A phenylalanine on an exposed β-strand is the most distinctive residue of this site on a TFIIB-type zinc ribbon-containing protein. It lies near a tyrosine and another phenylalanine, forming an aromatic patch bordered by basic side chains. The binder is a 72-residue minibinder. All structures and binding effects described here are predictions, and none of the designs has been made or assayed.

Target sequence: MSPAPTRFRDPRSTKYDFTDSVLVRCPRCTRIAHVEVQRTAEQGPSARLFAPRRLVCRACGLSRTWQGRSIEFSGGSHMQARDPYFRLPLWLQVETRHGGLWAYSLEQLELLRQFVGASLRERAPWYDTGQKMTYVARLPAWVKSAKNRDEVLSAIERLRALVVTAG

Starting binder: MKKEYIIEYDGKPLKVIFDYDEEYGRYTLTLITPKGNKIEKTEDGEIEDEEEIEDVVREHFKEFSKALLSAD

Here is the predicted structure of the unmutated complex.
Amino acid sequence: MSPAPTRFRDPRSTKYDFTDSVLVRCPRCTRIAHVEVQRTAEQGPSARLFAPRRLVCRACGLSRTWQGRSIEFSGGSHMQARDPYFRLPLWLQVETRHGGLWAYSLEQLELLRQFVGASLRERAPWYDTGQKMTYVARLPAWVKSAKNRDEVLSAIERLRALVVTAG
Amino acid sequence: MKKEYIIEYDGKPLKVIFDYDEEYGRYTLTLITPKGNKIEKTEDGEIEDEEEIEDVVREHFKEFSKALLSAD
Repeated sequence: MSPAPTRFRDPRSTKYDFTDSVLVRCPRCTRIAHVEVQRTAEQGPSARLFAPRRLVCRACGLSRTWQGRSIEFSGGSHMQARDPYFRLPLWLQVETRHGGLWAYSLEQLELLRQFVGASLRERAPWYDTGQKMTYVARLPAWVKSAKNRDEVLSAIERLRALVVTAG
Repeated sequence: MKKEYIIEYDGKPLKVIFDYDEEYGRYTLTLITPKGNKIEKTEDGEIEDEEEIEDVVREHFKEFSKALLSAD
């Protein structure tokens, strides 16, 4: 089936907009766990960055609170991706021949899928210089390359499957 | 390679730590406020001179300035 042509419109999200809800590997039972912000959406994204987080694993009942002043973002190739607060391994990560592919959440993964799957790669007027720091603008070159589209989409589906099979 | 310095931010000192690992071609940038709020970010990237370090610091400062201000 050949869907209608699609054009990706950058929503101008930063990766920091995705730290309110993060899927991680539980440090006690290794099953899926959640790191969630405790503050309401009334705070702006920047103010929420340092807001308290709660780790909850429904599989084993583990619950922890983060109330700190130090946030660490993972980013290097060949490094295990970890959440910025508890430093636990991300649930949504997979190795490819080009490097690691990861996401904090299914929401972030869907934005990545939309970007990679778009049939149009033209620059829109809003891609001018002020957009360098958006999540999609800062993706690695191999993720952004049209020649790797099918491989990256396959990796994205592997990541989604990790949540479907989580026990 | 490791560089530490102070920049002025809204009349307050902001500590900047830049740590480049030549072996792996990656760096860690740390920004620390006087009250101890800290953001640390590790990225892949080759760094060859001081101007590139300043560019990295400037870009991340723009990105994190609101969060650092709100954590005052």

In the starting model, the binder's fourth strand pairs with the target's edge strand, with K38, E40 and T42 hydrogen-bonding to the backbone from target R69 to G75. Binder I39, K41 and F64 surround the central phenylalanine, target F73, while the binder's helix reaches target Y16 and F50. Mutations always refer to the binder, and each mutant is compared with the working design, the best one so far.

Y24K+E40I+T42V is predicted to be neutral. I40 removes a negative charge beside target E72, and both new strand residues keep their backbone pairing, while position 24 stays clear of the target. Binder D44 loses its hydrogen bonds to target S77, which may offset any gain.

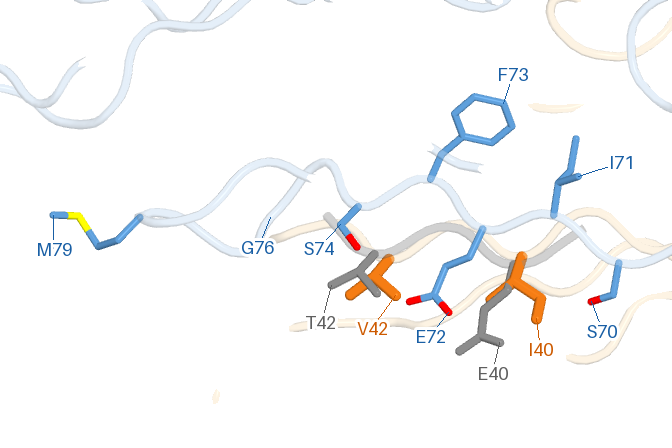
T42V and E40I beside target E72, F73 and S74, with old side chains gray, new ones orange and target residues blue. Only one of the repeated predictions is pictured each time, with dashes for its possible hydrogen bonds; the text goes by what most predictions agree on, which may be fewer bonds.

With R26N+I39P+E40R, predicted affinity falls sharply. N26 no longer reaches target M79, and P39 loses the contact with target F73. Proline lacks an amide hydrogen and fits β-strands poorly, which may explain why neighbouring K38 loses its backbone bond to target I71. R40 removes the like-charge pairing with target E72 but forms no salt bridge.

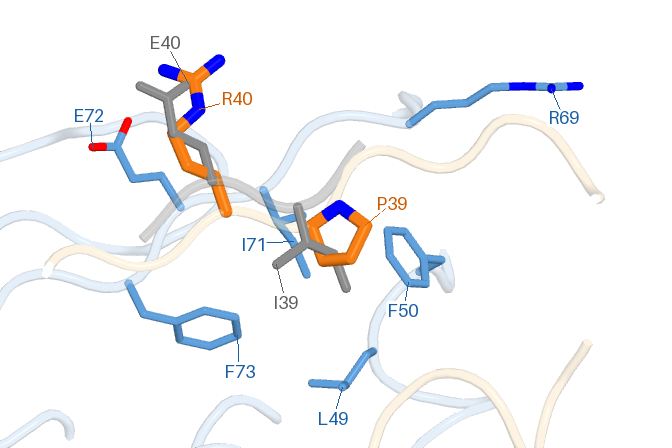
E40R and I39P near target F50, I71, E72 and F73.

E43Q+S70D+A71V is predicted to destabilize the complex. Uncharged Q43 gives up the salt bridge to target R138. On the binder's helix, D70 still meets target A47, but V71 loses alanine's contact with target F50. Either loss could contribute.

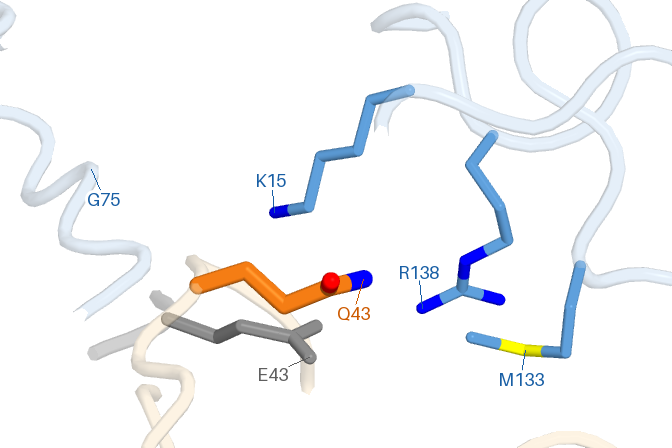
E43Q near target K15, G75 and R138.

The modelled interface deteriorates severely with I39K+E40D+E63D, and no reliable binding mode emerges. The old contacts suggest possible causes: lysine puts a charge where I39 lay against target F50 and F73, aspartate is a poor strand former, and D63 may be too short to hydrogen-bond to target Y16.

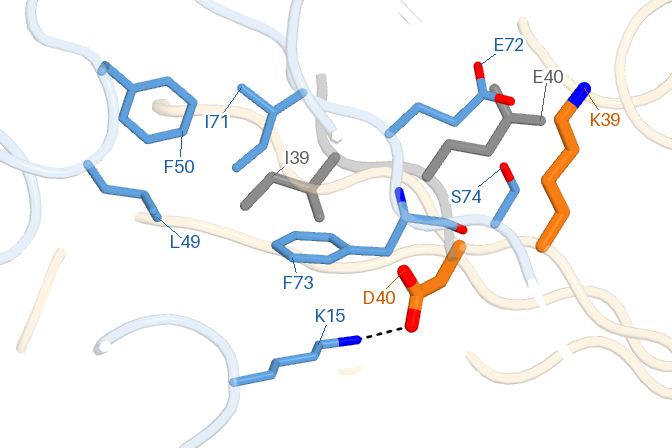
E40D and I39K with target F50, E72 and F73.

Predicted affinity falls with K38H+E40D+A67S. H38 and D40 preserve the strand pairing, and D40 remains an acid beside target E72. S67 keeps its contact with target L49 but not S46, and binder F64 parts from target F73, so looser helix packing may be involved.

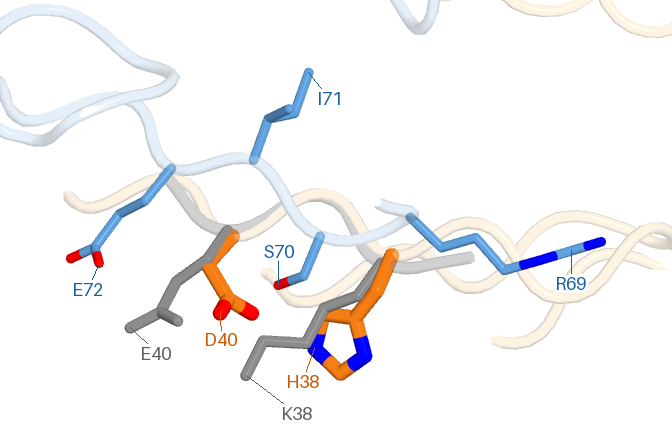
K38H and E40D along target R69, S70, I71 and E72.

K38E+D44N+F64Y is predicted to be strongly deleterious. E38 and Y64 gain hydrogen bonds to target S70 and K15, respectively, but N44 loses aspartate's hold on target G76 and S77. Binder I39 also leaves target F50, and binder R26 leaves target M79. The new polar bonds apparently cannot make up for these losses.

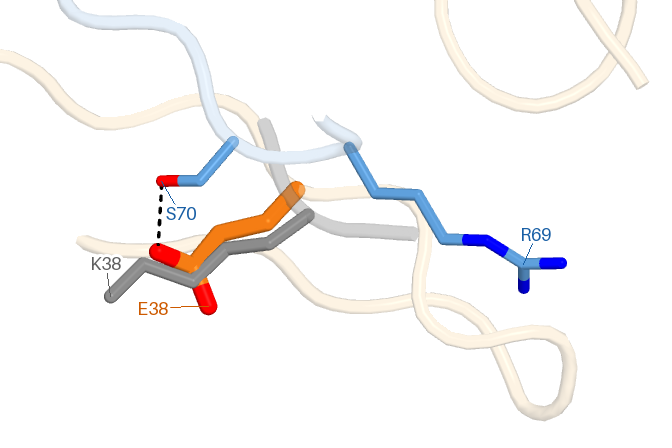
K38E beside target R69 and S70.

For K41M+E43I+E59K, the modelled interface deteriorates. M41 removes a positive charge near target K15 and R138, but loses the hydrogen bond to Y16 and only grazes F73. I43 abandons the R138 salt bridge, and K59 makes no lasting contact. Binder T42 also loses its backbone bonds to target F73 and G75, suggesting that this end of the strand frays.

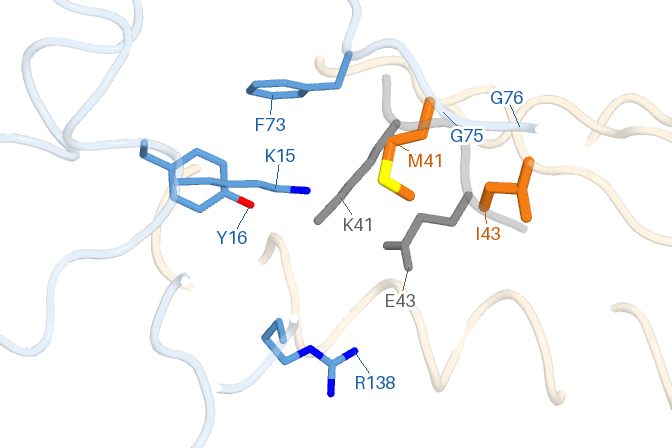
K41M and E43I near target K15, Y16, F73 and R138.

E59A+E63R+A71D is predicted to be deleterious. R63 forms a salt bridge with target D17 but gives up glutamate's contacts with Y16 and M133. D71 loses touch with target F50, whose ring is probably a poor neighbour for a carboxylate. A59, like its predecessor, merely brushes target M133.

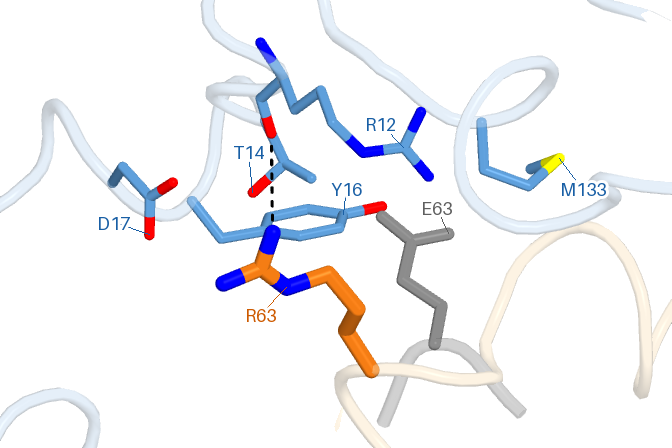
E63R among target T14, Y16, D17 and M133.

G36T+K38Y+F64H is predicted to destabilize the complex greatly, leaving the binder without a dependable placement. Histidine is more polar than the phenylalanine that rested against target Y16 and F73, and the other mutations add bulk near target R69. Their separate effects cannot be resolved.

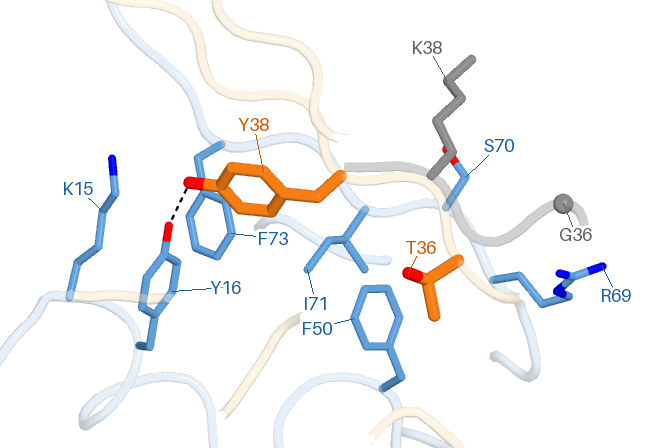
K38Y and G36T with target R69, S70 and I71.

Predicted affinity is essentially unchanged by K35R+K41H+S70V. R35 keeps its backbone bond to target R69, and V70 stays against target A47. H41 hydrogen-bonds to target K15 and Y16 and touches F73, but binder E63 and F64 lose contact with Y16 and F73, respectively. The gains and losses may cancel.

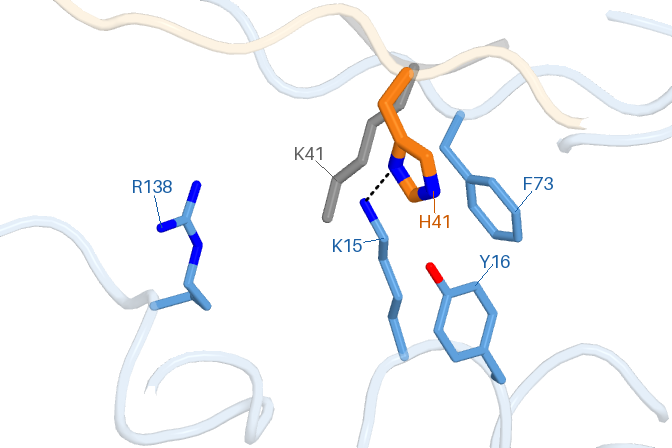
K41H among target K15, Y16, F73 and R138.

T42I+E43R+F64Q lowers predicted affinity. I42 gains side-chain contacts with target E72, S74 and M79 but loses the backbone bond to G75. R43 replaces the salt bridge to target R138 with a like charge. Q64 loses target F73 and scarcely reaches Y16, probably leaving the aromatic patch less well covered.

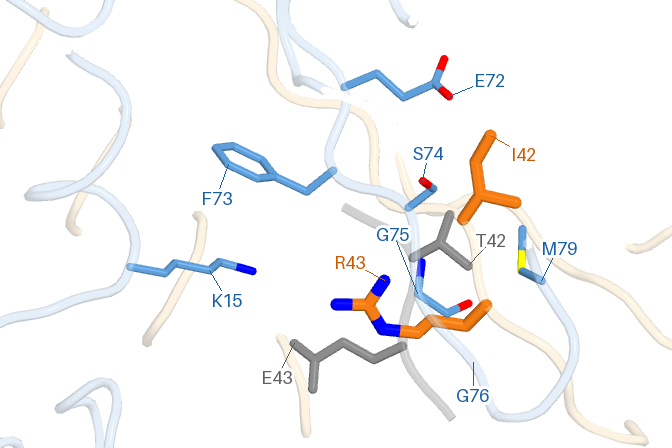
T42I and E43R near target E72, S74, G75 and M79.

E40I+K41V+T42V is predicted to stabilize the complex and becomes the working design. I40 lies against target E72 without repulsion, and V42 contacts target S74 and M79, although its backbone bond to G75 is lost. V41 touches target Y16 and F73 only lightly, but lysine's charge is gone and binder E43 now also pairs with target K15. Charge relief and the strand preference of β-branched residues plausibly act together. E40I and T42V were neutral alongside Y24K, which points to a role for K41V without isolating it.

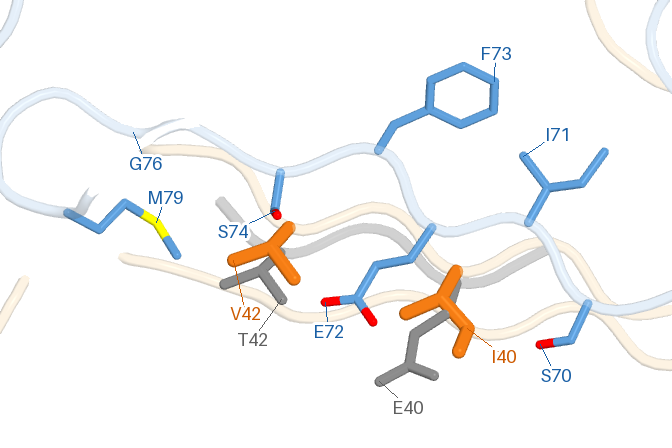
T42V and E40I against target E72, F73, S74 and M79.

With K38L+H60F+L68W, predicted affinity falls steeply and the binder shifts on the target. L38 meets target L49 and F50 instead of pairing with R69 and I71, while binder I39 loses target F50 and F73. Neither larger ring adds packing: F60 has less contact with target M133 than histidine had, and W68 finds no stable partner.

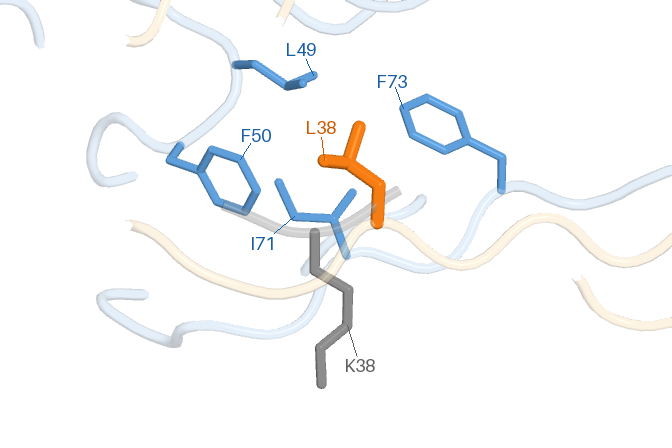
K38L near target L49, F50 and I71, with the old binder overlaid on the new pose.

E43G+F64Y+K66R is predicted to have little effect. G43 gives up the salt bridges to target K15 and R138, and R66 loses target S46. Y64 stays against target Y16 and F73 and hydrogen-bonds to K15, perhaps compensating. Its tolerance here suggests that F64Y alone does not explain the large loss with K38E+D44N+F64Y, although the backgrounds differ.

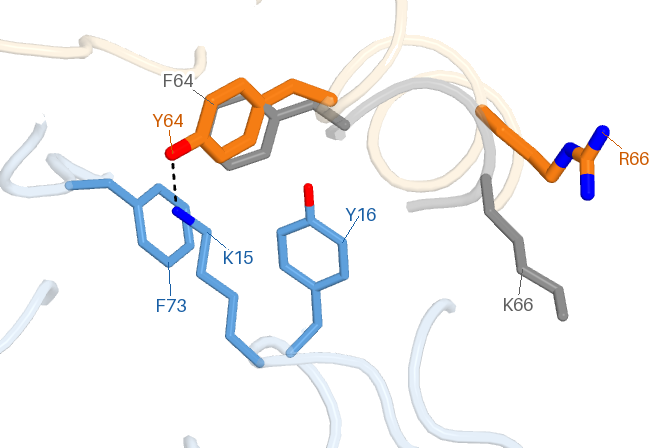
F64Y and K66R with target K15, Y16 and F73, the old binder overlaid on the new pose.

The modelled interface is neither better nor worse with Y27W+K38M+E43M. M38 retains lysine's backbone pairing and its contact with target S70, while W27 makes no steady contact. M43 rests against target G75 in place of the salt bridges, which again appear dispensable in this background.

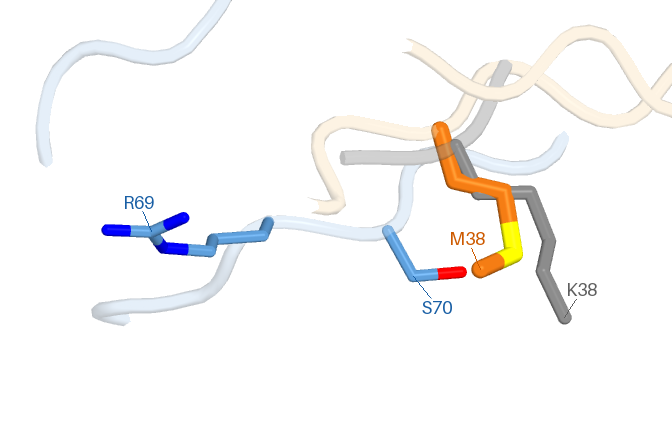
K38M beside target R69 and S70.

K3R+G25S+S65A is predicted to be beneficial and is carried forward. None of these positions contacts the target steadily, before or after. Binder D44 exchanges a hydrogen bond to target S77 for one to the H78 backbone, but the two preceding neutral mutants do the same, so the contacts do not explain the gain. Alanine's helix preference may help the binder's own fold.

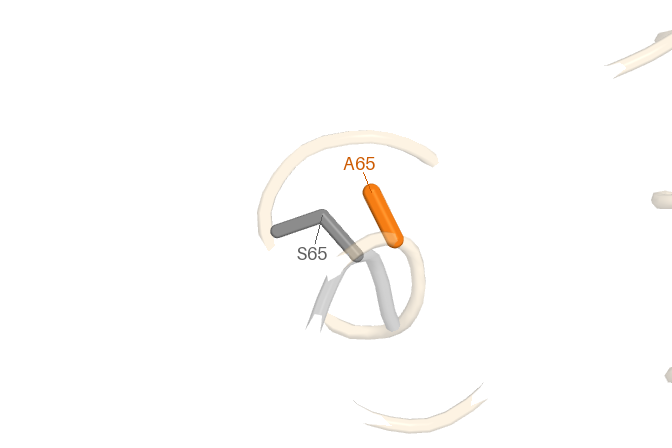
S65A, with no target residue close enough to be drawn.

The best design overall is therefore K3R+G25S+E40I+K41V+T42V+S65A. Its interface is confidently modelled, and its predicted affinity is far above that of the starting binder.

Final binder: MKREYIIEYDGKPLKVIFDYDEEYSRYTLTLITPKGNKIIVVEDGEIEDEEEIEDVVREHFKEFAKALLSAD

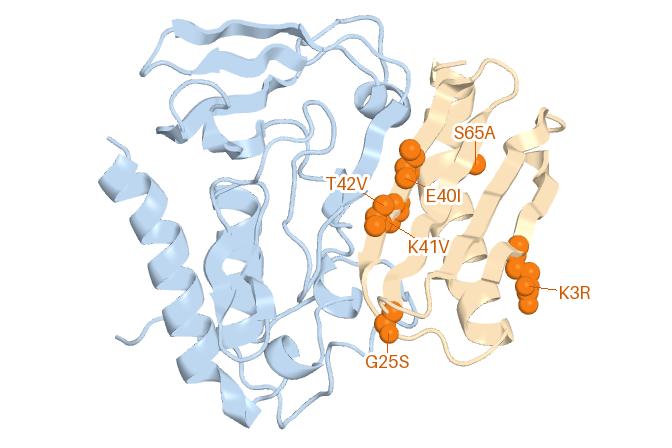
The final complex, with the target pale blue, the binder pale orange and side chains that differ from the start as orange spheres.

For this target, the predictions favor a binder strand paired through positions 38, 40 and 42 with the backbone from target R69 to G75. Uncharged, β-branched residues at 40 to 42 suit this strand and avoid like charges near target E72, K15 and R138. The aromatic patch appears to need a hydrophobic I39 against target F50 and F73, phenylalanine or tyrosine at 64 against Y16 and F73, and a small A71 beside F50.

At the margins, the favored design keeps binder D44 bonded to the loop at target S77 and H78, and E63 beside target Y16. Binder E43 complements target K15 and R138 but seems replaceable once the strand is β-branched. The predictions argue against proline or lysine at 39, aspartate at 40, histidine or glutamine at 64, and larger residues at 71, although each was tried only alongside other mutations.